The binder covers a patch of its target, a DUF5659 domain-containing protein from Bacillales, where a helix lies beside a strand. The patch is partly hydrophobic and partly charged, and two helices of the 91-residue minibinder rest against it.

Target sequence: MAESKKFFAERDKIDYLLQKGYRITGVTENVSGAFVEFTKTDSTKEKETLHIMTADARKYFSSILLNKQKF

Starting binder: SNPRVRLILYLVFIHARLVQEAEARPGTGSKEEIRDLIGFLNINKLLRKFIEEAIREVKDPGDIRALKRNKRIVERLIRRLIRLIRQRAAQ

Co-folded model of the target and the binder:
């Protein structure tokens, strides 16, 4: 139960940045999770980083990147 | 190196860890669990396609070698997930 609430919170954070026009521009993984860099479209300076810990949220952002985002 | 290649390598590393974690977890065999595993299997098939596209577009020979090696890793992850799904469905 605590993990599903944490996943929903992490998903909401990811969704918020995507809705604001950010795209995923980098990922670093360590033992504590993934650090996902978001950069606002048409900007090189507006960057945010989310620390994503749940397995479900890591699957979620990977799916978004692979389905929607182009380099 | 190429940012696209770096991102792919990180995704393969993340997916490999997620498969390892799923294998280590005691499974329930529930319909929800099976559905989630199948979803992740499909995400790995997308990653394989993404790597195939990158191999066709990237020019640096070192990057191409890394992409091909990681494609083989993802193919193994796909086989491991299929095996895991079958095991959990048999519970």
């Amino acid at each position: 139960m605590a993990e599903s609430k944490k996943f929903f919170a992490e998903r909401d954070k990811i969704d918020y940045l995507l809705q604001k026009g950010y795209r995923i521009t980098g990922v670093t993984e360590n033992v504590s999770g993934a650090f996902v860099e978001f950069t606002k479209t048409d900007s090189t300076k507006e960057k945010e980083t989310l620390h994503i810990m749940t397995a479900d949220a890591r699957k979620y952002f990977s799916s978004i990147l692979l389905n929607k985002q182009k380099f | 190196s190429n940012p696209r290649v770096r991102l792919i390598l990180y995704l393969v590393f993340i997916h490999a860890r997620l498969v390892q974690e799923a294998e280590a977890r005691p499974g329930t065999g529930s319909k929800e669990e099976i559905r989630d595993l199948i979803g992740f299997l499909n995400i790995n098939k997308l990653l394989r396609k993404f790597i195939e596209e990158a191999i066709r577009e990237v020019k640096d020979p070192g990057d191409i070698r890394a992409l091909k090696r990681n494609k083989r890793i993802v193919e193994r992850l796909i086989r491991r997930l299929i095996r895991l799904i079958r095991q959990r469905a048999a519970q």

All structures and binding effects here are computed predictions, and none is a laboratory measurement. Each variant is built on the running best, initially the starting binder, and compared with it. Edits always refer to the binder.

## Variant 1: I14H/F40T

Problem: On the binder's first helix, I14 packs against target E29 and R58. On its second, F40 rests on target K59. What happens with I14H/F40T?

Solution: The pair is predicted to be severely damaging, and no reliable binding geometry emerges. Both edits make hydrophobic contact residues more polar, which may weaken packing, but their effects cannot be separated.

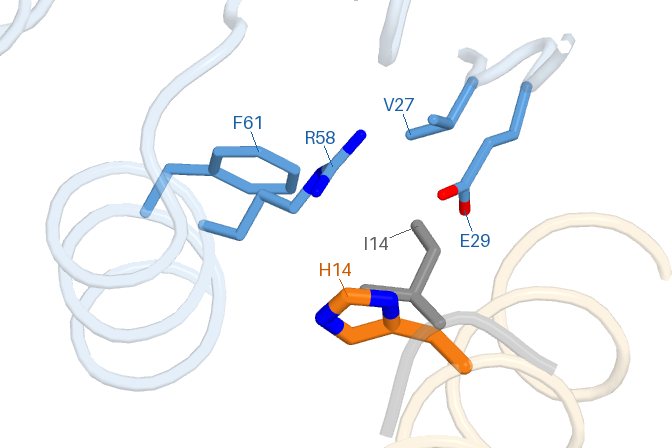
I14H near target V27, E29, R58 and F61, with the old side chain gray, the new one orange and target residues blue. Throughout, dashed lines are the polar contacts of just the one model drawn; the discussion ignores those that don't recur across predictions.

## Variant 2: I14L

Problem: Does I14L, which changes only the branching of the side chain touching target E29 and R58, make a difference?

Solution: It ranks about the same and is not kept. The leucine touches target R58 and F61, while binder Y10 gains a hydrogen bond to target E29. A similar hydrophobic residue seems to serve equally well.

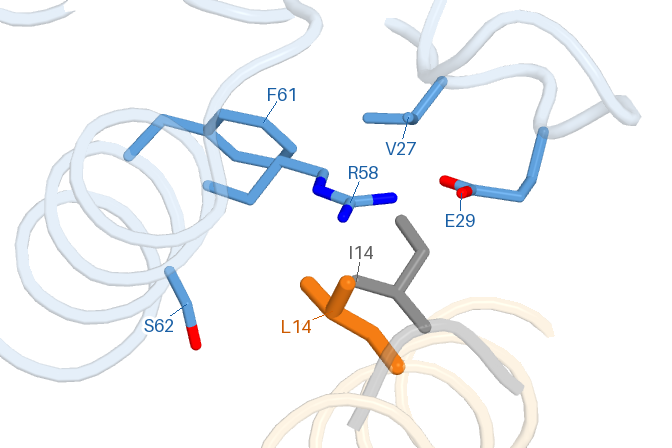
I14L among target V27, E29, R58, F61 and S62.

## Variant 3: I14P/L47Q

Problem: Binder I14 meets target E29 and R58, and L47, on the second helix, meets target L66. How does I14P/L47Q fare?

Solution: It ranks far lower, and the binder's placement becomes uncertain. Proline may distort the first helix, and glutamine may be a poor partner for the target's leucine.

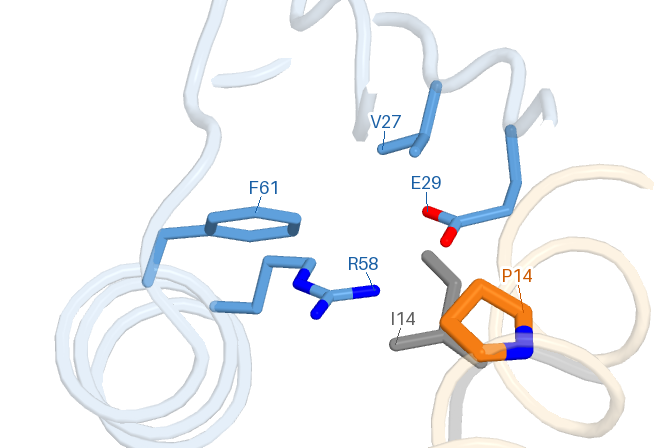
I14P, overlaid on the earlier design's pose, with target V27, E29, R58 and F61.

## Variant 4: L46Y/L47V

Problem: Binder L46 and L47 both lean on target L66. What if L46Y/L47V enlarges one and shrinks the other?

Solution: The calculation disfavors the pair and gives no dependable picture of its contacts. The tyrosine ring may fit poorly here, though neither edit is tested alone.

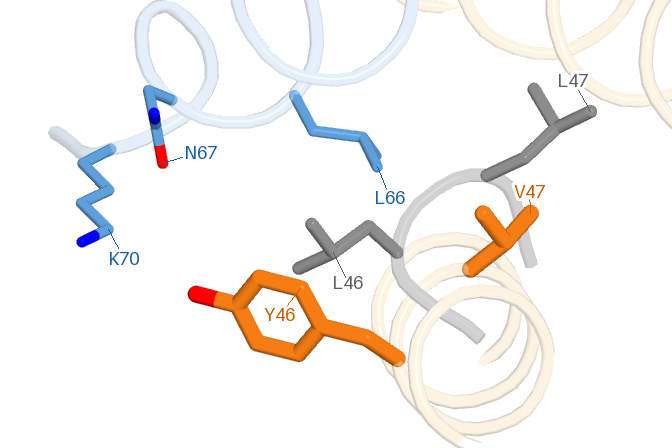
L46Y/L47V beside target L66, N67 and K70.

## Variant 5: I14V/N44T

Problem: Binder I14 lies against target E29 and R58, whereas N44, on the second helix, has no lasting contact with the target. What does I14V/N44T do?

Solution: It is expected to reduce affinity sharply, with no trustworthy contacts to explain why. Threonine's branching near the backbone could unsettle the helix, but that is conjecture.

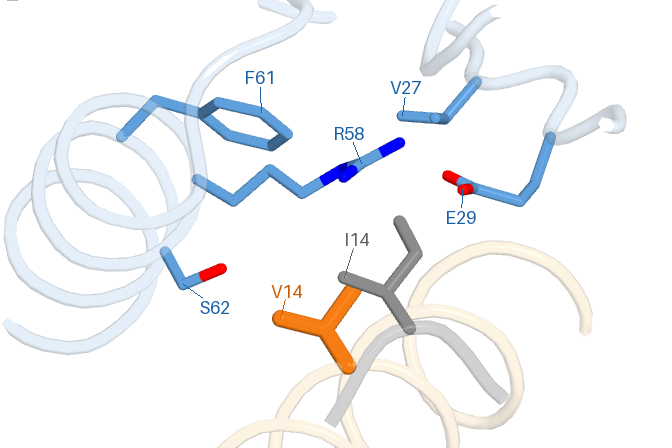
I14V with target V27, E29, R58, F61 and S62.

## Variant 6: I43A

Problem: On the second helix, binder I43 sits against target S63. What follows when I43A cuts it back to a methyl group?

Solution: The variant ranks lower and cannot be positioned with confidence. Alanine is probably too short to fill the space against the target helix.

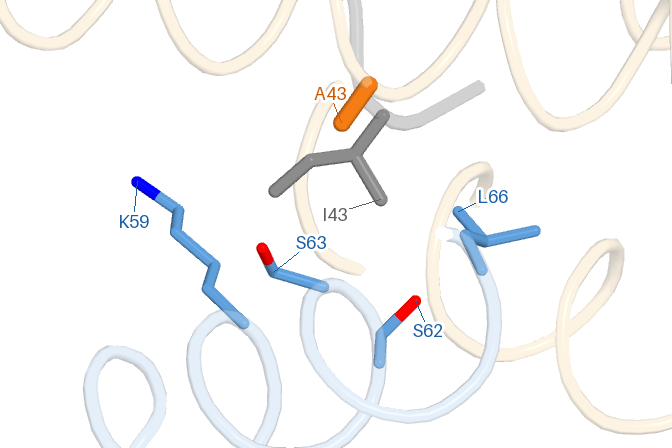
I43A facing target K59, S62, S63 and L66.

## Variant 7: R17Q/L18D

Problem: Binder R17 forms a salt bridge with target E29 and a hydrogen bond to the target N30 backbone, while lying near the like charge of target R58. Binder L18 touches target A55 and R58. How does R17Q/L18D compare?

Solution: It is strongly disfavored, and the starting binder remains the running best. The complex is too uncertain to interpret, but removing a salt bridge while putting a charge at a hydrophobic contact could be costly.

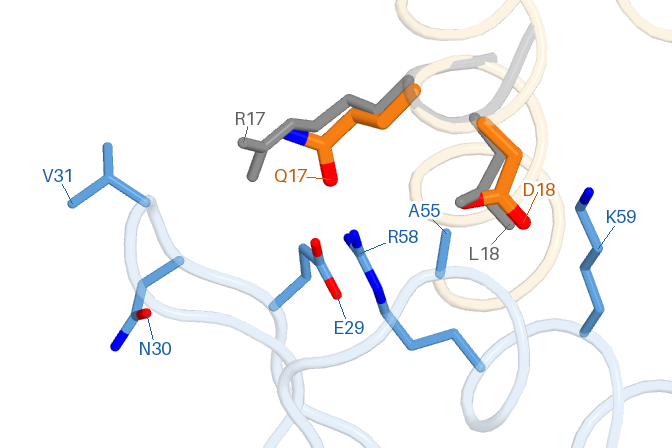
R17Q/L18D, overlaid on the earlier design's pose, with target E29, N30, V31, A55, R58 and K59.

## Variant 8: Y10Q

Problem: Binder Y10, on the first helix, packs against V27 of the target strand. What comes of Y10Q, which trades a ring for a flexible amide?

Solution: It is expected to enhance affinity greatly and becomes the running best. The glutamine touches target V27 and T28 and hydrogen bonds to the target E29 backbone, while binder I14 gains contact with target F61. An amide likely suits the strand's available backbone groups better than a bulky ring does.

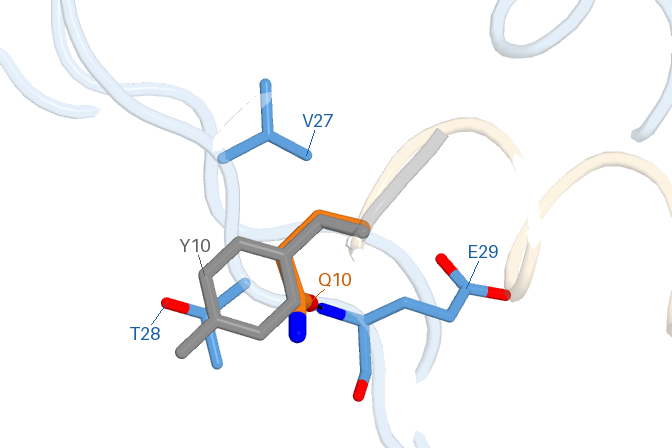
Y10Q alongside target V27, T28 and E29.

## Variant 9: L18W

Problem: With Y10Q carried forward, binder L18 still contacts target A55 and R58. What is the effect of L18W?

Solution: The edit is predicted to be damaging. Tryptophan hydrogen bonds to target E29 and touches target R58 and S62, but leaves A55. Binder L7 and L11 also lose contact with target V27 and S62, respectively, suggesting that in this setting the large ring shifts the first helix.

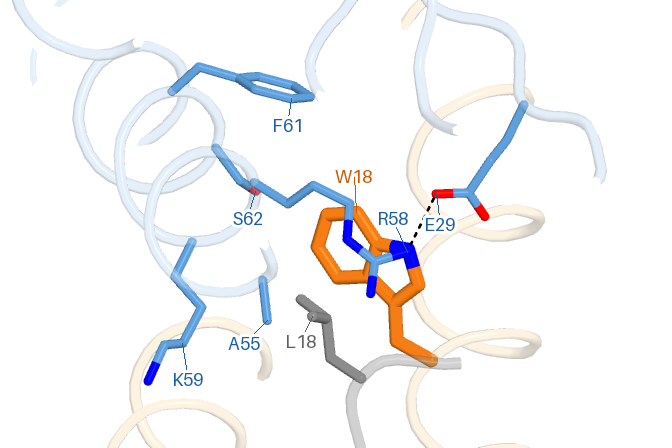
L18W amid target E29, A55, R58, K59, F61 and S62.

## Variant 10: L11Y/L46Y

Problem: Binder L11 nestles among target S62, L65 and L66, and binder L46 also reaches that L66. How does the interface respond to L11Y/L46Y?

Solution: The variant ranks far lower and finds no convincing bound arrangement. Crowding around target L66 is a plausible cause. L46Y also appears in the disfavored variant 4, but again shares the result with another edit.

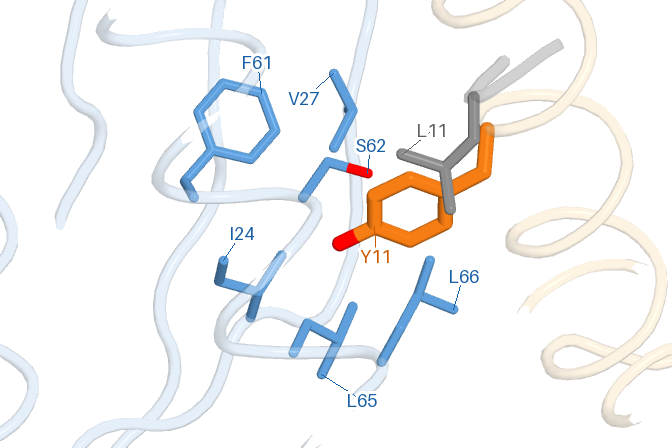
L11Y with target I24, V27, F61, S62, L65 and L66.

## Variant 11: F13N/L18M

Problem: Along the first helix, binder F13 covers target E29, and L18 meets target A55 and R58. Where does F13N/L18M rank?

Solution: It ranks lower. The asparagine makes no persistent contact, and the methionine lies against target R58 and K59, away from A55. Either the lost aromatic cover or the altered packing could be responsible.

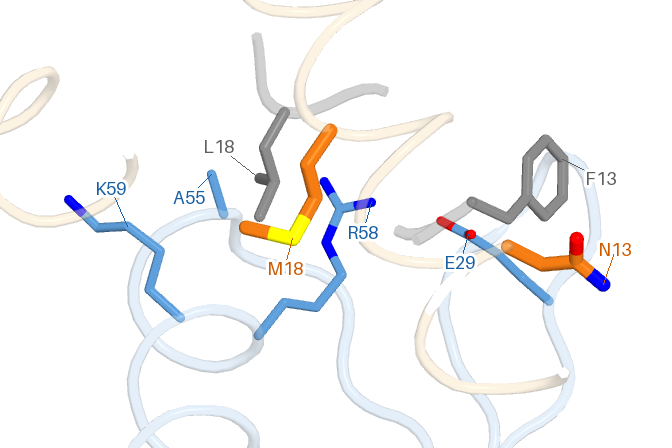
F13N/L18M near target E29, A55, R58 and K59.

## Variant 12: I43L/L46Q

Problem: Binder I43 touches target S63, and binder L46 touches target L66. What does I43L/L46Q bring to the second helix?

Solution: The pair is predicted to be advantageous and joins Y10Q in the running best. The new leucine spans target K59, S63 and L66, and the glutamine hydrogen bonds to target N67. Broader packing, the polar contact or both may account for the gain.

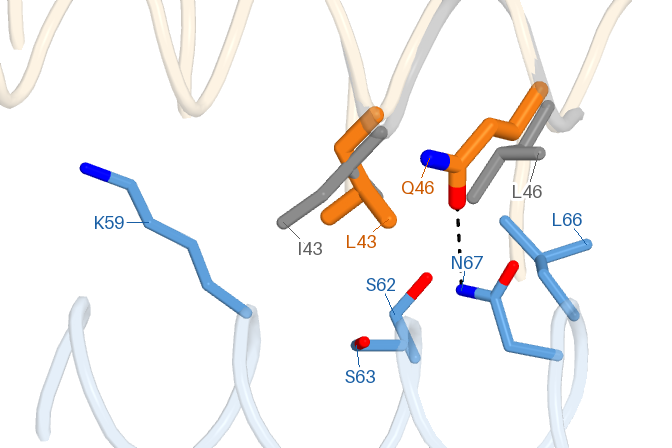
I43L/L46Q against target K59, S62, S63, L66 and N67.

## Variant 13: L11V/H15E

Problem: Binder L11 packs against target S62, L65 and L66, while binder H15 hydrogen bonds to that serine. What happens with L11V/H15E?

Solution: The calculation strongly disfavors it. Glutamate keeps the hydrogen bond, but valine only grazes target S62 and L65, and binder L43 loses target L66. Looser packing may contribute, as may the added negative charge.

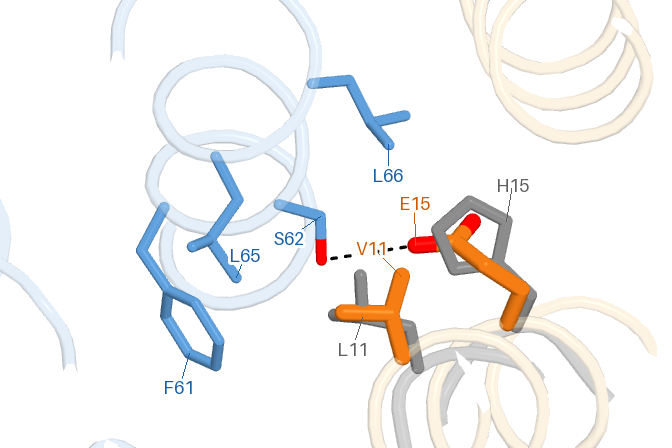
L11V/H15E beside target F61, S62, L65 and L66.

## Variant 14: I14V/R17G

Problem: Binder I14 now contacts target E29, R58 and F61. Binder R17 still bonds to target E29 and N30, close to R58. How does I14V/R17G fare?

Solution: It is predicted to be tolerated, leaving the running best unchanged. Valine retains only target E29, and glycine makes no steady contact. Relief of the repulsion from target R58 may offset the lost salt bridge.

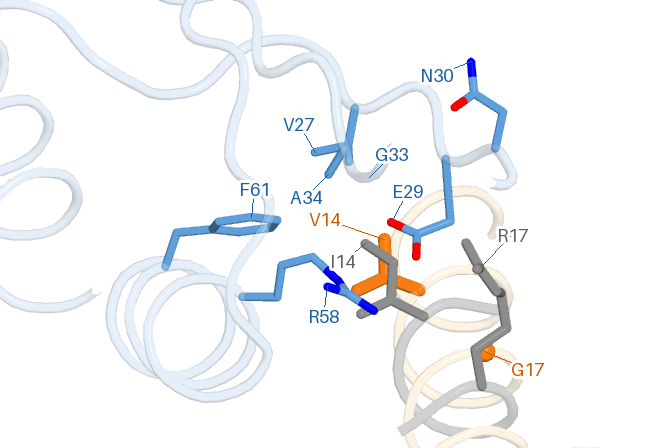
I14V/R17G with target V27, E29, N30, G33, A34, R58 and F61.

## Variant 15: I14V/F50V

Problem: Binder I14 touches target E29, R58 and F61, and F50, on the second helix, touches target L66 and F71. What if I14V/F50V shrinks both?

Solution: The variant ranks higher and becomes the running best. Binder V14 keeps target E29 and F61, and V50 keeps the phenylalanine's partners. Binder L7 and I8 gain target T25 and F71, respectively, and the hydrogen bond from binder Q10 moves to the target V27 backbone.

Smaller side chains may let the helices settle more comfortably. I14V has now appeared in pairs ranking lower, level and higher, so its partner edit or its surroundings seem to matter.

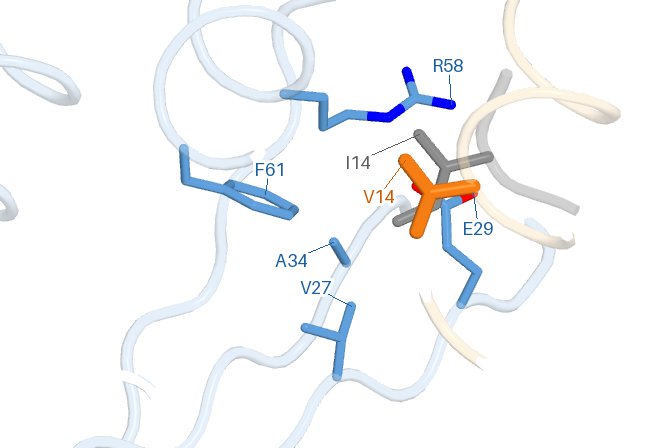
I14V near target V27, E29, A34, R58 and F61.

## Variant 16: F40L/L47V

Problem: Binder F40 rests on target K59, and L47 on target L66. What does trimming them with F40L/L47V do?

Solution: Predicted affinity is about unchanged, and the edits are not kept. The valine still reaches target L66, although binder L43 and V50 lose it, and the leucine only brushes target K59. These thinner contacts do not explain the even result.

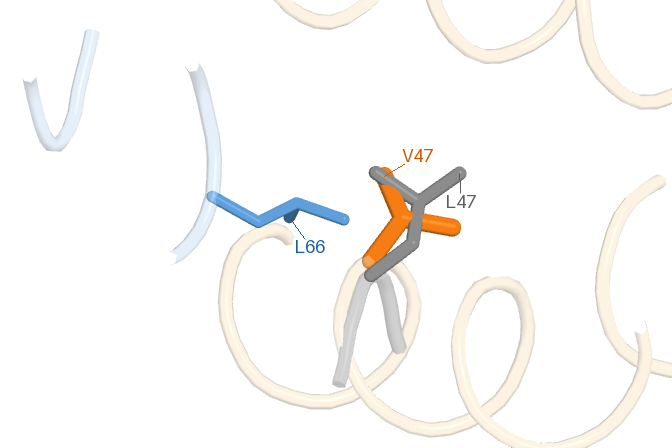
L47V next to target L66.

## Variant 17: L11T/L18W

Problem: Binder L11 now touches target S62, L65, L66 and F71, and L18 touches target A55 and R58. How does L11T/L18W compare?

Solution: The pair ranks about level, so the running best stands. Threonine retains only target F71, while tryptophan packs against target A55 and hydrogen bonds to its backbone. The binder D36 backbone also gains a hydrogen bond to target K59. These additions may balance the lost packing, and the tryptophan's different fit from variant 9 suggests that its effect depends on context.

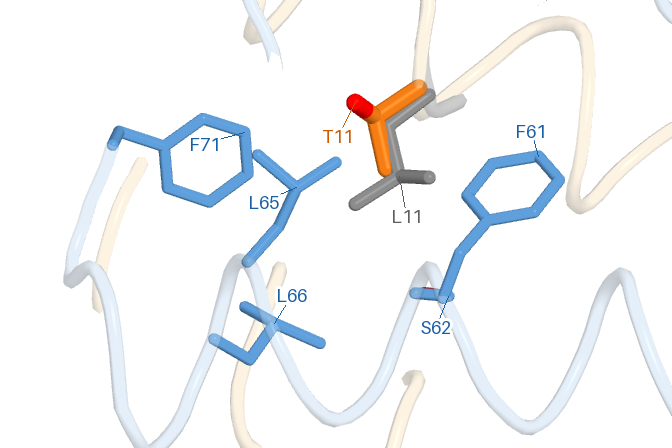
L11T with target F61, S62, L65, L66 and F71.

## What this target wants

The best design overall is variant 15, which carries Y10Q/I14V/I43L/L46Q/F50V and ranks far higher than the start.

Final sequence: SNPRVRLILQLVFVHARLVQEAEARPGTGSKEEIRDLIGFLNLNKQLRKVIEEAIREVKDPGDIRALKRNKRIVERLIRRLIRLIRQRAAQ

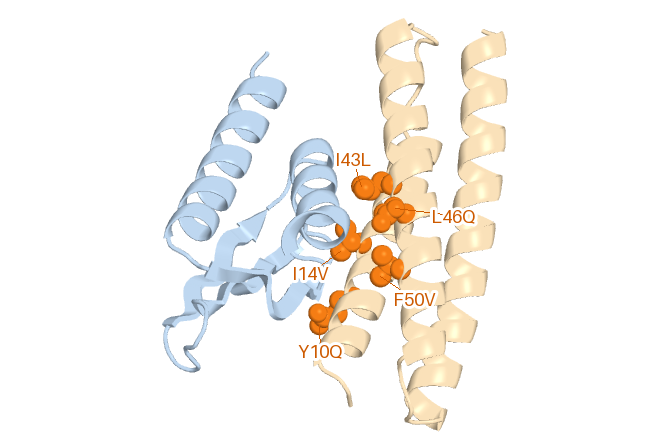
The whole final complex, with the target pale blue, the binder pale orange and side chains that differ from the start as orange spheres.

Along the target strand, the predictions favor glutamine at binder position 10, where its amide can hydrogen bond to the backbone. This is the only gain traced to a single edit.

Over target L65, L66 and F71, they favor aliphatic side chains of moderate size, supplied by binder L7, I8, L11, L43, L47 and V50. Position 43 appears to need more reach than alanine offers. Position 46 accepts glutamine, which in the final design lies against target L66. Near target E29 and F61, binder position 14 accepts isoleucine, leucine or, in some combinations, valine.

Toward the charged side, binder F13 covers target E29, L18 meets target A55 and R58, and F40 rests on target K59. Binder H15 hydrogen bonds to target S62, and E21 forms a salt bridge with target R58, whereas the salt bridge from binder R17 appears dispensable.

The predictions argue most directly against I43A, and against L18W on its own. With less certainty, because the edits come in pairs, they disfavor tyrosine at binder positions 11 and 46, histidine or proline at 14, acidic residues at 15 and 18, threonine at 44, and polar replacements at 13, 40 and 47.